# Mutating a nanobody against a PqqD family chaperone

The target is the lasso peptide biosynthesis PqqD family chaperone of Clostridium butyricum.

Target sequence: MNNKKTKINLTLDCEVIRNLEIDDTNIDGETVMMDIENGEYYALNEVGTRVWELTKEKITINNIISILLNEYDVNADQCRESILNFIERLYYDDLIKIA

Starting nanobody, numbered sequentially rather than by an antibody scheme: QVQLQESGGGLVQAGGSLRLSCAASERTFSNPIMGWFRQGPGKEREFAAAIGDGGSITYYADSVKGRFTISRDNDKNTVYLQMNSLKPDDTAVYYCAASLNFIISYDGRESDFDYWGQGTQVTVSS

Computed backbone of the complex, before any changes:
């Protein structure tokens, strides 16, 4: 159980990889993640599911954003803000690691 | 920005049913995760149900599980809460909520939800 994390300042050059100890399952294209050790369960939307797939291997935040800009109709500033907030949330819930 | 409008509240006898609707005014980057919360007299607002962006993943508070069903129609940007076998303890203002986050916790935290409706009153008489 992770009750506290160091405050972080994410940059586009940060490399991230998802926490491989988290179990997941896909239900009709939607992802449920299970942190069984801590008894926490999460549901991802479509975009979250895509990021979860992309972070199976080490990847920079900038590369995640670039891929999503090619796959979704969204402006770059909106995508960047959304992805940085999402990665920060994943970090504080111990669902992603920062390299 | 998402604006949410609830409807369908009212007065109902114990054992009865109501269906709440919540219409969303705008689209975001992706369909939002949606939820229903409720606040009974003298109580803190509490989680009731949530539904994923595609409608396949649902989550319910223990107090409503088996009696309430959340669903959505993405073509109409609308989420529903079918409430069956209503009890006086279900009396509350029911709020629709939307999360712009790509993730929610199954514990039903209010902090996962960014936009809230005005609420609709449900009163269950004995």
């Amino acid at each position: 159980m992770n009750n506290k994390k160091t405050k972080i300042n994410l940059t586009l050059d940060c490399e991230v990889i998802r926490n491989l100890e988290i179990d997941d399952t896909n239900i009709d294209g939607e992802t449920v993640m299970m942190d069984i050790e801590n008894g926490e369960y999460y549901a991802l939307n479509e975009v979250g599911t895509r990021v979860w797939e992309l972070t199976k291997e080490k990847i920079t935040i900038n590369n995640i954003i670039s891929i999503l800009l090619n796959e979704y109709d969204v402006n770059a500033d909106q995508c960047r803000e959304s992805i940085l907030n999402f990665i920060e949330r994943l970090y504080y819930d111990d669902l992603i690691k920062i390299a | 920005q998402v604006q949410l409008q609830e409807s369908g509240g009212g007065l109902v006898q114990a054992g009865g049913s109501l269906r709440l609707s919540c219409a969303a005014s705008e689209r975001t980057f992706s369909n939002p995760i949606m939820g229903w919360f409720r606040q009974g007299p003298g109580k803190e607002r509490e989680f009731a149900a949530a539904i994923g962006d595609g409608g396949s993943i649902t989550y319910y508070a223990d107090s409503v599980k088996g009696r309430f069903t959340i669903s959505r129609d993405n073509d109409k940007n609308t989420v529903y809460l079918q409430m069956n076998s209503l009890k006086p303890d279900d009396t509350a203002v029911y709020y629709c909520a939307a999360s712009l986050n790509f993730i929610i916790s199954y514990d039903g935290r209010e902090s996962d939800f960014d936009y809230w409706g005005q609420g609709t009153q449900v009163t269950v008489s004995s």

All structures and binding effects here are computational predictions, not measurements.

## I104V

Q: How would you characterise the predicted binding outcome of I104V?

A: Improved binding. This CDR3 position hydrogen-bonds backbone to backbone with target Ala43, whether isoleucine or valine. Elsewhere, new contacts form with target Leu44, Asn45 and Phe86, so the smaller side chain may let the loops settle closer. I104V is carried forward.

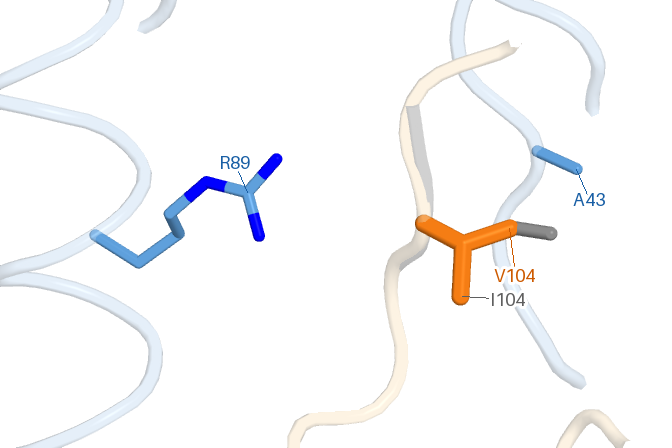
I104V beside target Ala43 and Arg89, with the old side chain gray, the new one orange and target residues blue. Each close-up shows one of several predicted models, with close polar atoms joined by dashes; the text follows the consensus of the predictions, so the two can differ.

## N31D

Q: Does N31D raise, lower or preserve predicted binding, compared with the best design so far?

A: It roughly preserves it. This CDR1 residue bonds to target Asn45 through its backbone, which aspartate does equally well. The mutation is not kept.

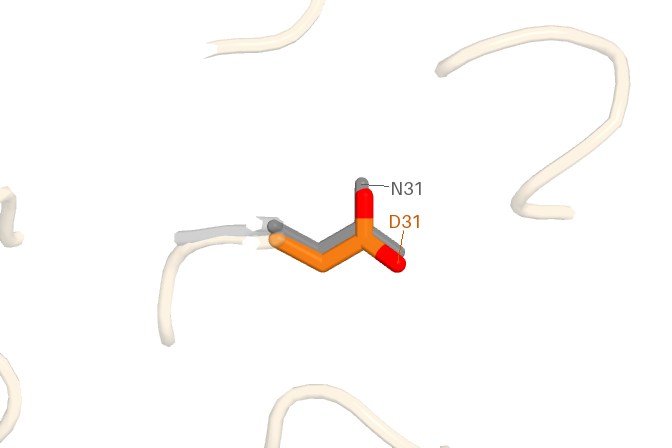
N31D, with no target residue close enough to draw.

## Y106E

Q: Would you expect Y106E to loosen the binder's hold?

A: No, the modelled hold tightens. Glutamate keeps the backbone bond and packing with target Tyr41, but gives up the tyrosine's packing on target Tyr42 and Ala43. Binder Tyr59 now reaches Ala43, perhaps using the vacated room. Y106E is kept.

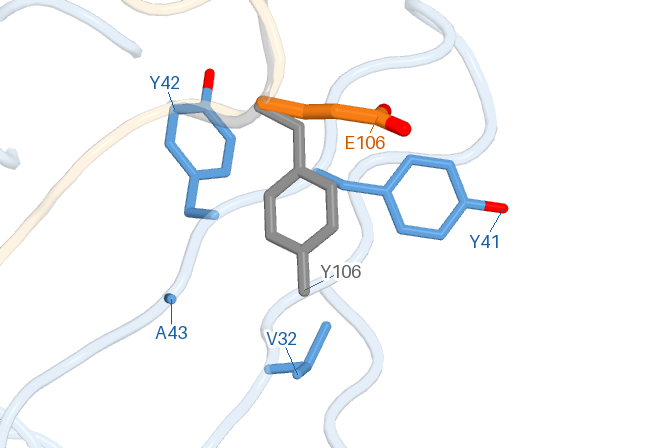
Y106E with target Val32, Tyr41, Tyr42 and Ala43.

## F29I+G52S+F102T+R109N

Q: What binding outcome is predicted for F29I+G52S+F102T+R109N?

A: Greatly impaired binding, with no reliable placement of the binder. Binder Phe29 and Phe102 had covered a largely hydrophobic patch around target Val47, and binder Arg109 had paired with target Asp93. Losing both rings is a plausible cause, but the mutations cannot be judged separately.

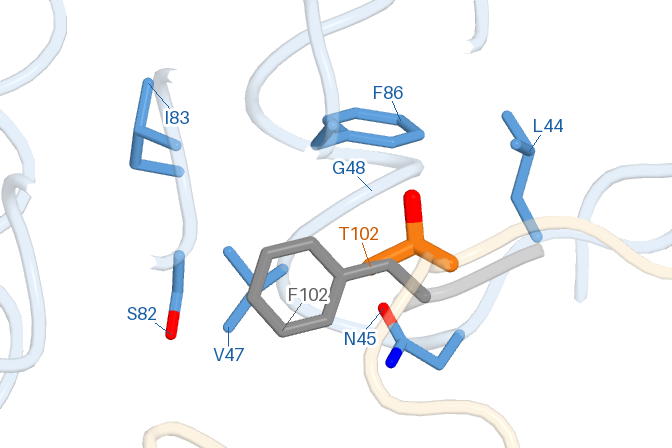
F102T with target residues including Asn45, Val47 and Phe86.

## F29H+N31L+Y59W+I103M

Q: Is F29H+N31L+Y59W+I103M predicted to raise, lower or preserve binding?

A: It lowers it sharply. The binder shifts, its His29 only grazes target Gln78, and its Leu31 has no lasting contact. Binder Trp59 and Met103 reach additional target residues, which apparently cannot make up for the disruption.

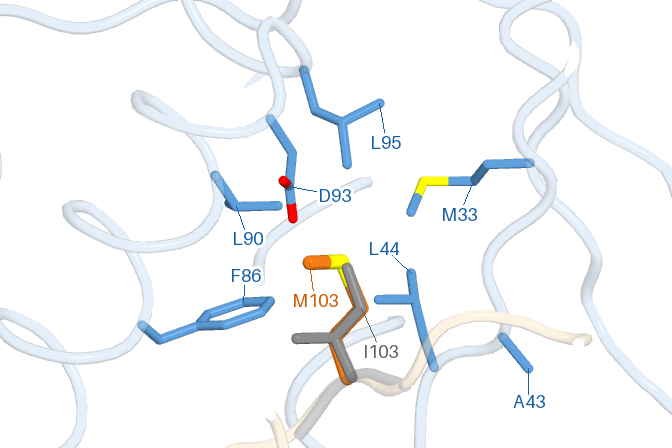
I103M with target residues including Met33, Leu44 and Phe86.

## N31D+G54L+L100S+D107R

Q: Should N31D+G54L+L100S+D107R loosen the modelled hold?

A: No, it tightens it. In CDR3, Arg107 replaces a like-charge encounter with target Glu40 by a salt bridge, and bonds to the backbone of target Asn38. In CDR2, Leu54 adds packing on target Gly29 and Glu30. Either could help, though neither is tested alone. Binder Asp31 keeps its backbone bond, and position 100 still lacks steady contact. All four mutations are carried forward.

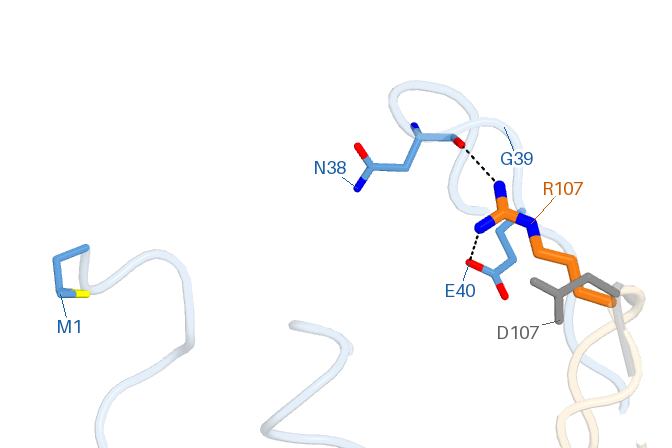
D107R with target Met1, Asn38, Gly39 and Glu40.

## D53P

Q: Characterise the predicted effect of D53P.

A: Greatly impaired binding. Proline removes a negative charge near target Glu30, but loses the aspartate's hydrogen bond to the backbone of target Glu46. Binder Ser56 also loses its side-chain bond to Glu30, suggesting that the rigid ring distorts CDR2.

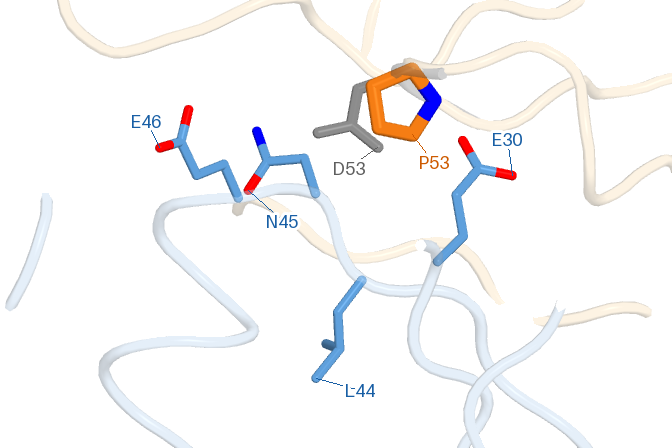
D53P with target Glu30, Leu44, Asn45 and Glu46.

## D53E+S56A+N101E+E106T

Q: Does D53E+S56A+N101E+E106T raise, lower or preserve computed binding?

A: It lowers it greatly. Binder Glu53 brings its charge near target Glu46, and binder Ala56 has no hydroxyl for target Glu30. Binder Glu101 trades a bond to target Phe86 for a salt bridge with target Arg89, while binder Thr106 still holds target Tyr41. The blame cannot be divided.

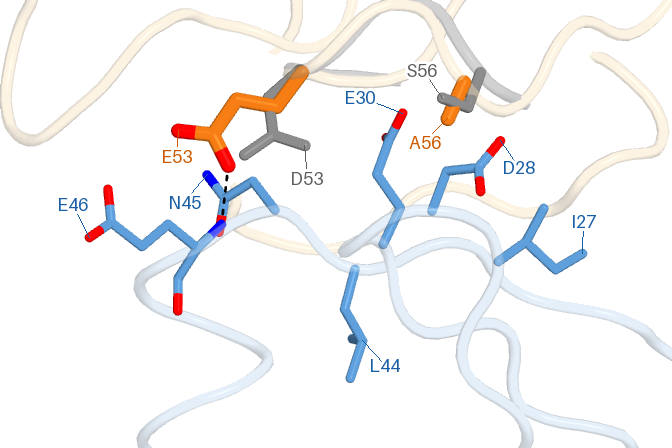
D53E+S56A with target residues including Asp28, Glu30 and Glu46.

## T28F+F29L+L54P+I103L

Q: Would you expect T28F+F29L+L54P+I103L to weaken the hold?

A: Yes, the predicted loss is large. Binder Leu29 no longer reaches target Tyr72, Cys79 or Ser82. Binder Pro54 drops the backbone bond to target Glu30, binder Leu103 leaves target Arg89, and binder Phe28 adds nothing. Staying hydrophobic seems insufficient when the shapes change.

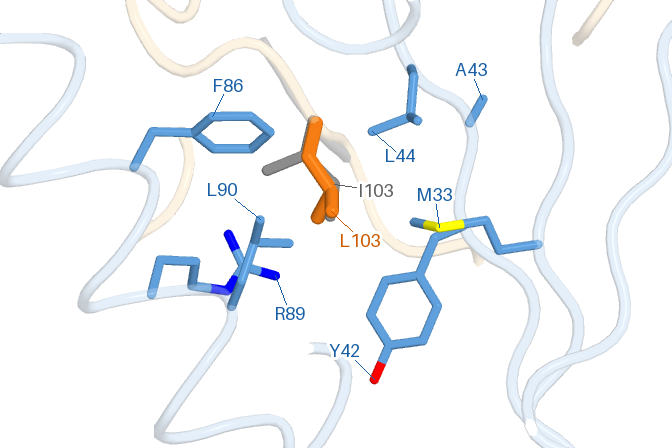
I103L with target residues including Tyr42, Leu44, Phe86 and Arg89.

## F29L+S30N+G52E+D112L

Q: How is binding predicted to fare with F29L+S30N+G52E+D112L?

A: It is severely impaired, and no dependable complex emerges. The binder gives up its Phe29 ring and Asp112's salt bridge with target Arg89, while placing an acid where its Gly52 had brushed target Glu30. Any of these could contribute.

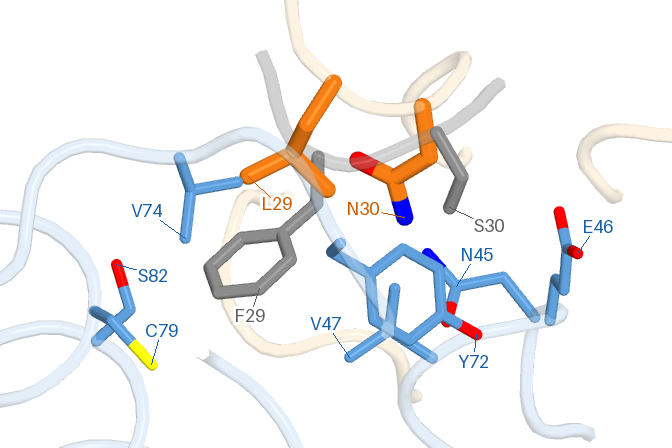
F29L+S30N with target residues including Asn45, Val47 and Tyr72.

## G52F

Q: Will G52F raise, lower or preserve predicted binding?

A: It lowers it greatly. Where glycine hardly touched the target, the ring presses against target Glu30, Ala43, Leu44 and Asn45. Binder Asp31, Ile33 and Gly55 lose contacts, so the added bulk probably displaces its neighbors.

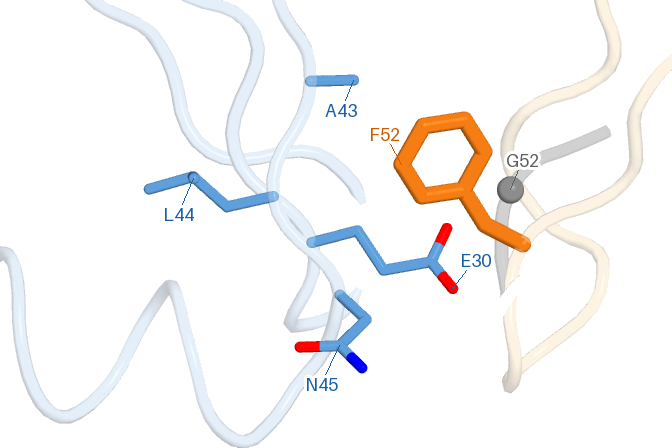
G52F with target Glu30, Ala43, Leu44 and Asn45.

## S56I

Q: Is S56I expected to loosen the hold?

A: No, the modelled hold is about the same. Isoleucine keeps the backbone bond to target Glu30, and new packing on target Ile27 and Asp28 may offset the missing hydroxyl bond. The best design so far retains Ser56.

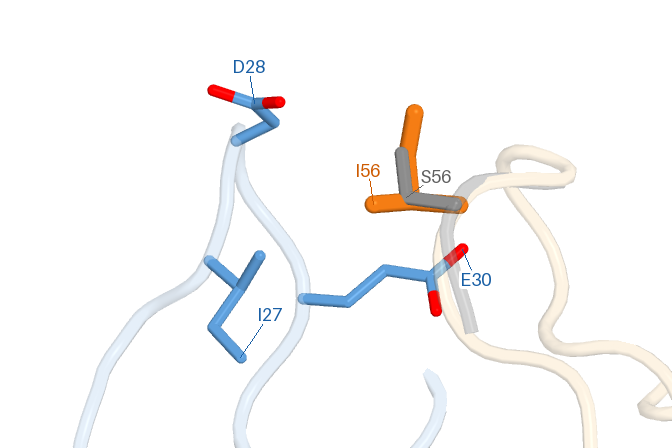
S56I with target Ile27, Asp28 and Glu30.

## S105W

Q: What is the computed binding outcome of S105W?

A: Impaired binding. Tryptophan keeps the serine's contacts with target Glu40 and Tyr42 and reaches target Met1. However, binder Arg107 loses its bond to target Asn38 and binder Arg109 its salt bridge with Glu40, which suggests crowding.

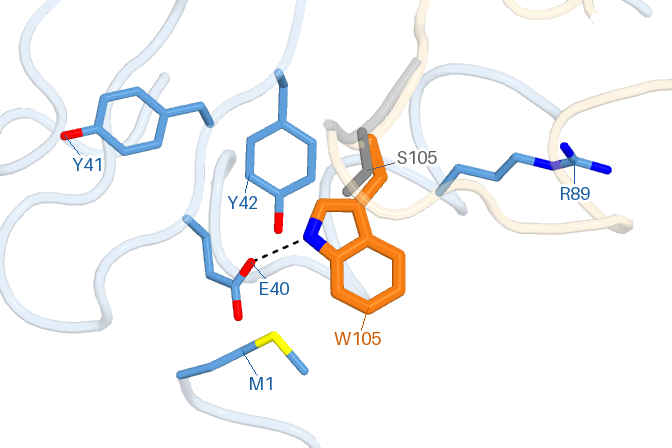
S105W with target residues including Met1, Glu40 and Tyr42.

## T28Y+I33M+D53P+S105A

Q: Does T28Y+I33M+D53P+S105A raise, lower or preserve modelled binding?

A: It lowers it greatly, leaving the binder's position uncertain. D53P already did badly alone. This candidate also replaces binder Ile33, which lay against target Leu44 and Asn45, and removes the binder Ser105 hydroxyl that bonded to target Glu40.

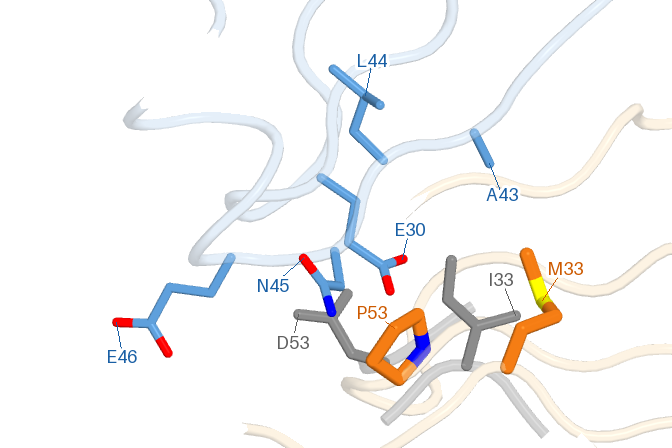
D53P+I33M with target residues including Glu30, Leu44 and Asn45.

## D31S

Q: Would you expect D31S to loosen the hold?

A: No, the predicted hold is essentially unchanged. Serine bonds to target Asn45 through its backbone, just as asparagine and aspartate do. Binder Asp31 stays.

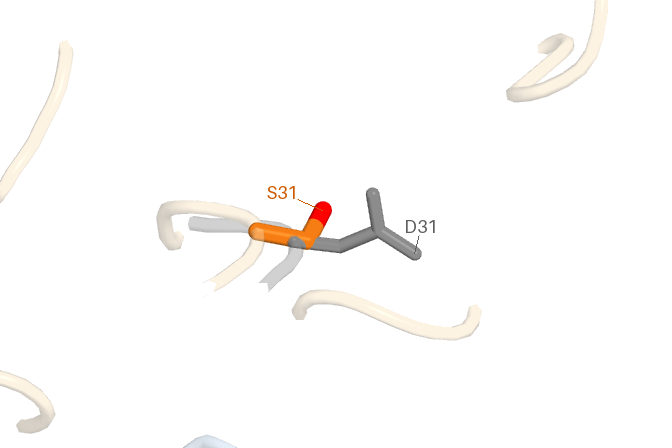
D31S, with no target residue near enough to show.

## F29Y+L54I+R107V+R109K

Q: Characterise the predicted outcome of F29Y+L54I+R107V+R109K.

A: Greatly impaired binding. Binder Ile54 and Lys109 reproduce the old contacts. Binder Tyr29, though, loses target Cys79 and Ser82, and binder Val107 forfeits the salt bridge with target Glu40. These two are the likelier culprits, though neither is isolated.

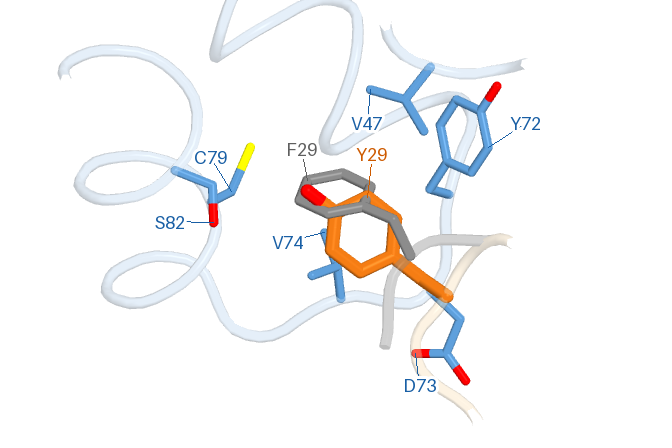
F29Y with target residues including Val47, Tyr72, Cys79 and Ser82.

## S30G+I33W+D53E+Y59L

Q: Is predicted binding raised, lowered or preserved by S30G+I33W+D53E+Y59L?

A: It is lowered sharply. Binder Gly30 gains a bond to target Asn45, and binder Trp33 reaches target Ala43, which binder Leu59 now only skims. Binder Glu53 loses the bond to the backbone of target Glu46 and approaches its charge. Together the mutations seem to unsettle CDR2.

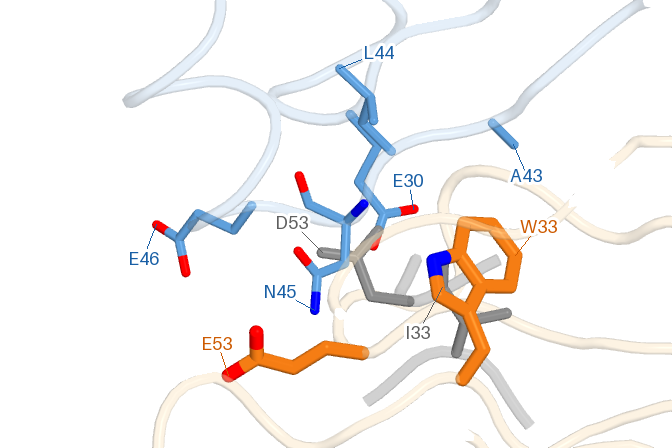
D53E+I33W with target residues including Ala43, Asn45 and Glu46.

## S56D

Q: Would you expect S56D to loosen the hold?

A: Yes, it loosens in the prediction. Aspartate loses the serine's bonds to target Glu30 and sits near both that acid and target Asp28. Since uncharged isoleucine is tolerated here, repulsion is the likely reason.

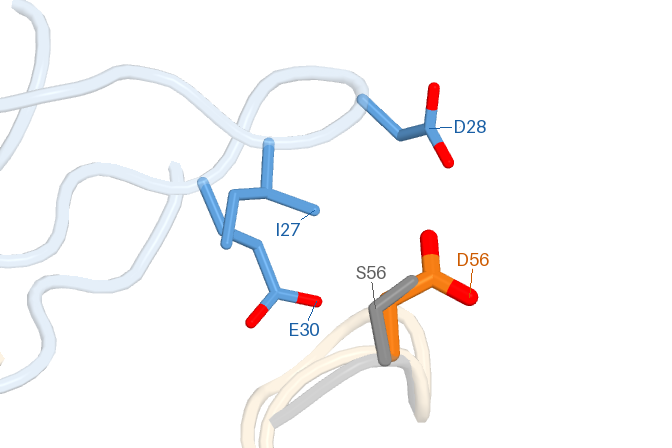
S56D with target Ile27, Asp28 and Glu30.

## What this target wants

The best design carries N31D+G54L+L100S+I104V+Y106E+D107R. It is predicted to bind far better than the start, with a confidently modelled interface.

Final sequence: QVQLQESGGGLVQAGGSLRLSCAASERTFSDPIMGWFRQGPGKEREFAAAIGDLGSITYYADSVKGRFTISRDNDKNTVYLQMNSLKPDDTAVYYCAASSNFIVSERGRESDFDYWGQGTQVTVSS

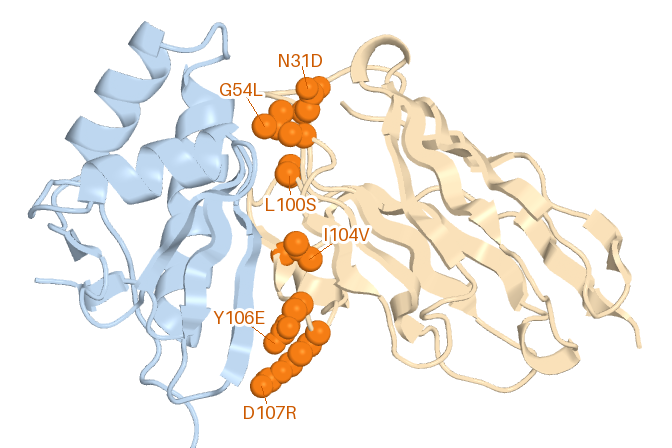
The final complex, with the target pale blue, the binder pale orange and side chains that differ from the start as orange spheres.

The predictions favor a hydrophobic core of binder Phe29, Phe102 and Ile103 against target Val47, Tyr72, Leu44 and Phe86, although these positions were only changed alongside others. CDR3 also pairs its backbone with target Tyr41, Ala43 and Asn45, and there the binder does better with valine at 104 and glutamate at 106 than with the bulkier originals.

Around that core, the favored design sets binder Arg107 and Arg109 against target Glu40, and binder Asp112 against target Arg89. Its CDR2 holds target Glu30 largely through backbone bonds, with Gly52, Asp53 and Leu54 in place and an uncharged residue at 56. Binder position 31 accepts several small polar side chains.

The predictions argue against bulky rings at binder positions 52 and 105, proline at 53 and an acid at 56. New contacts appear to be worth little when they cost established ones.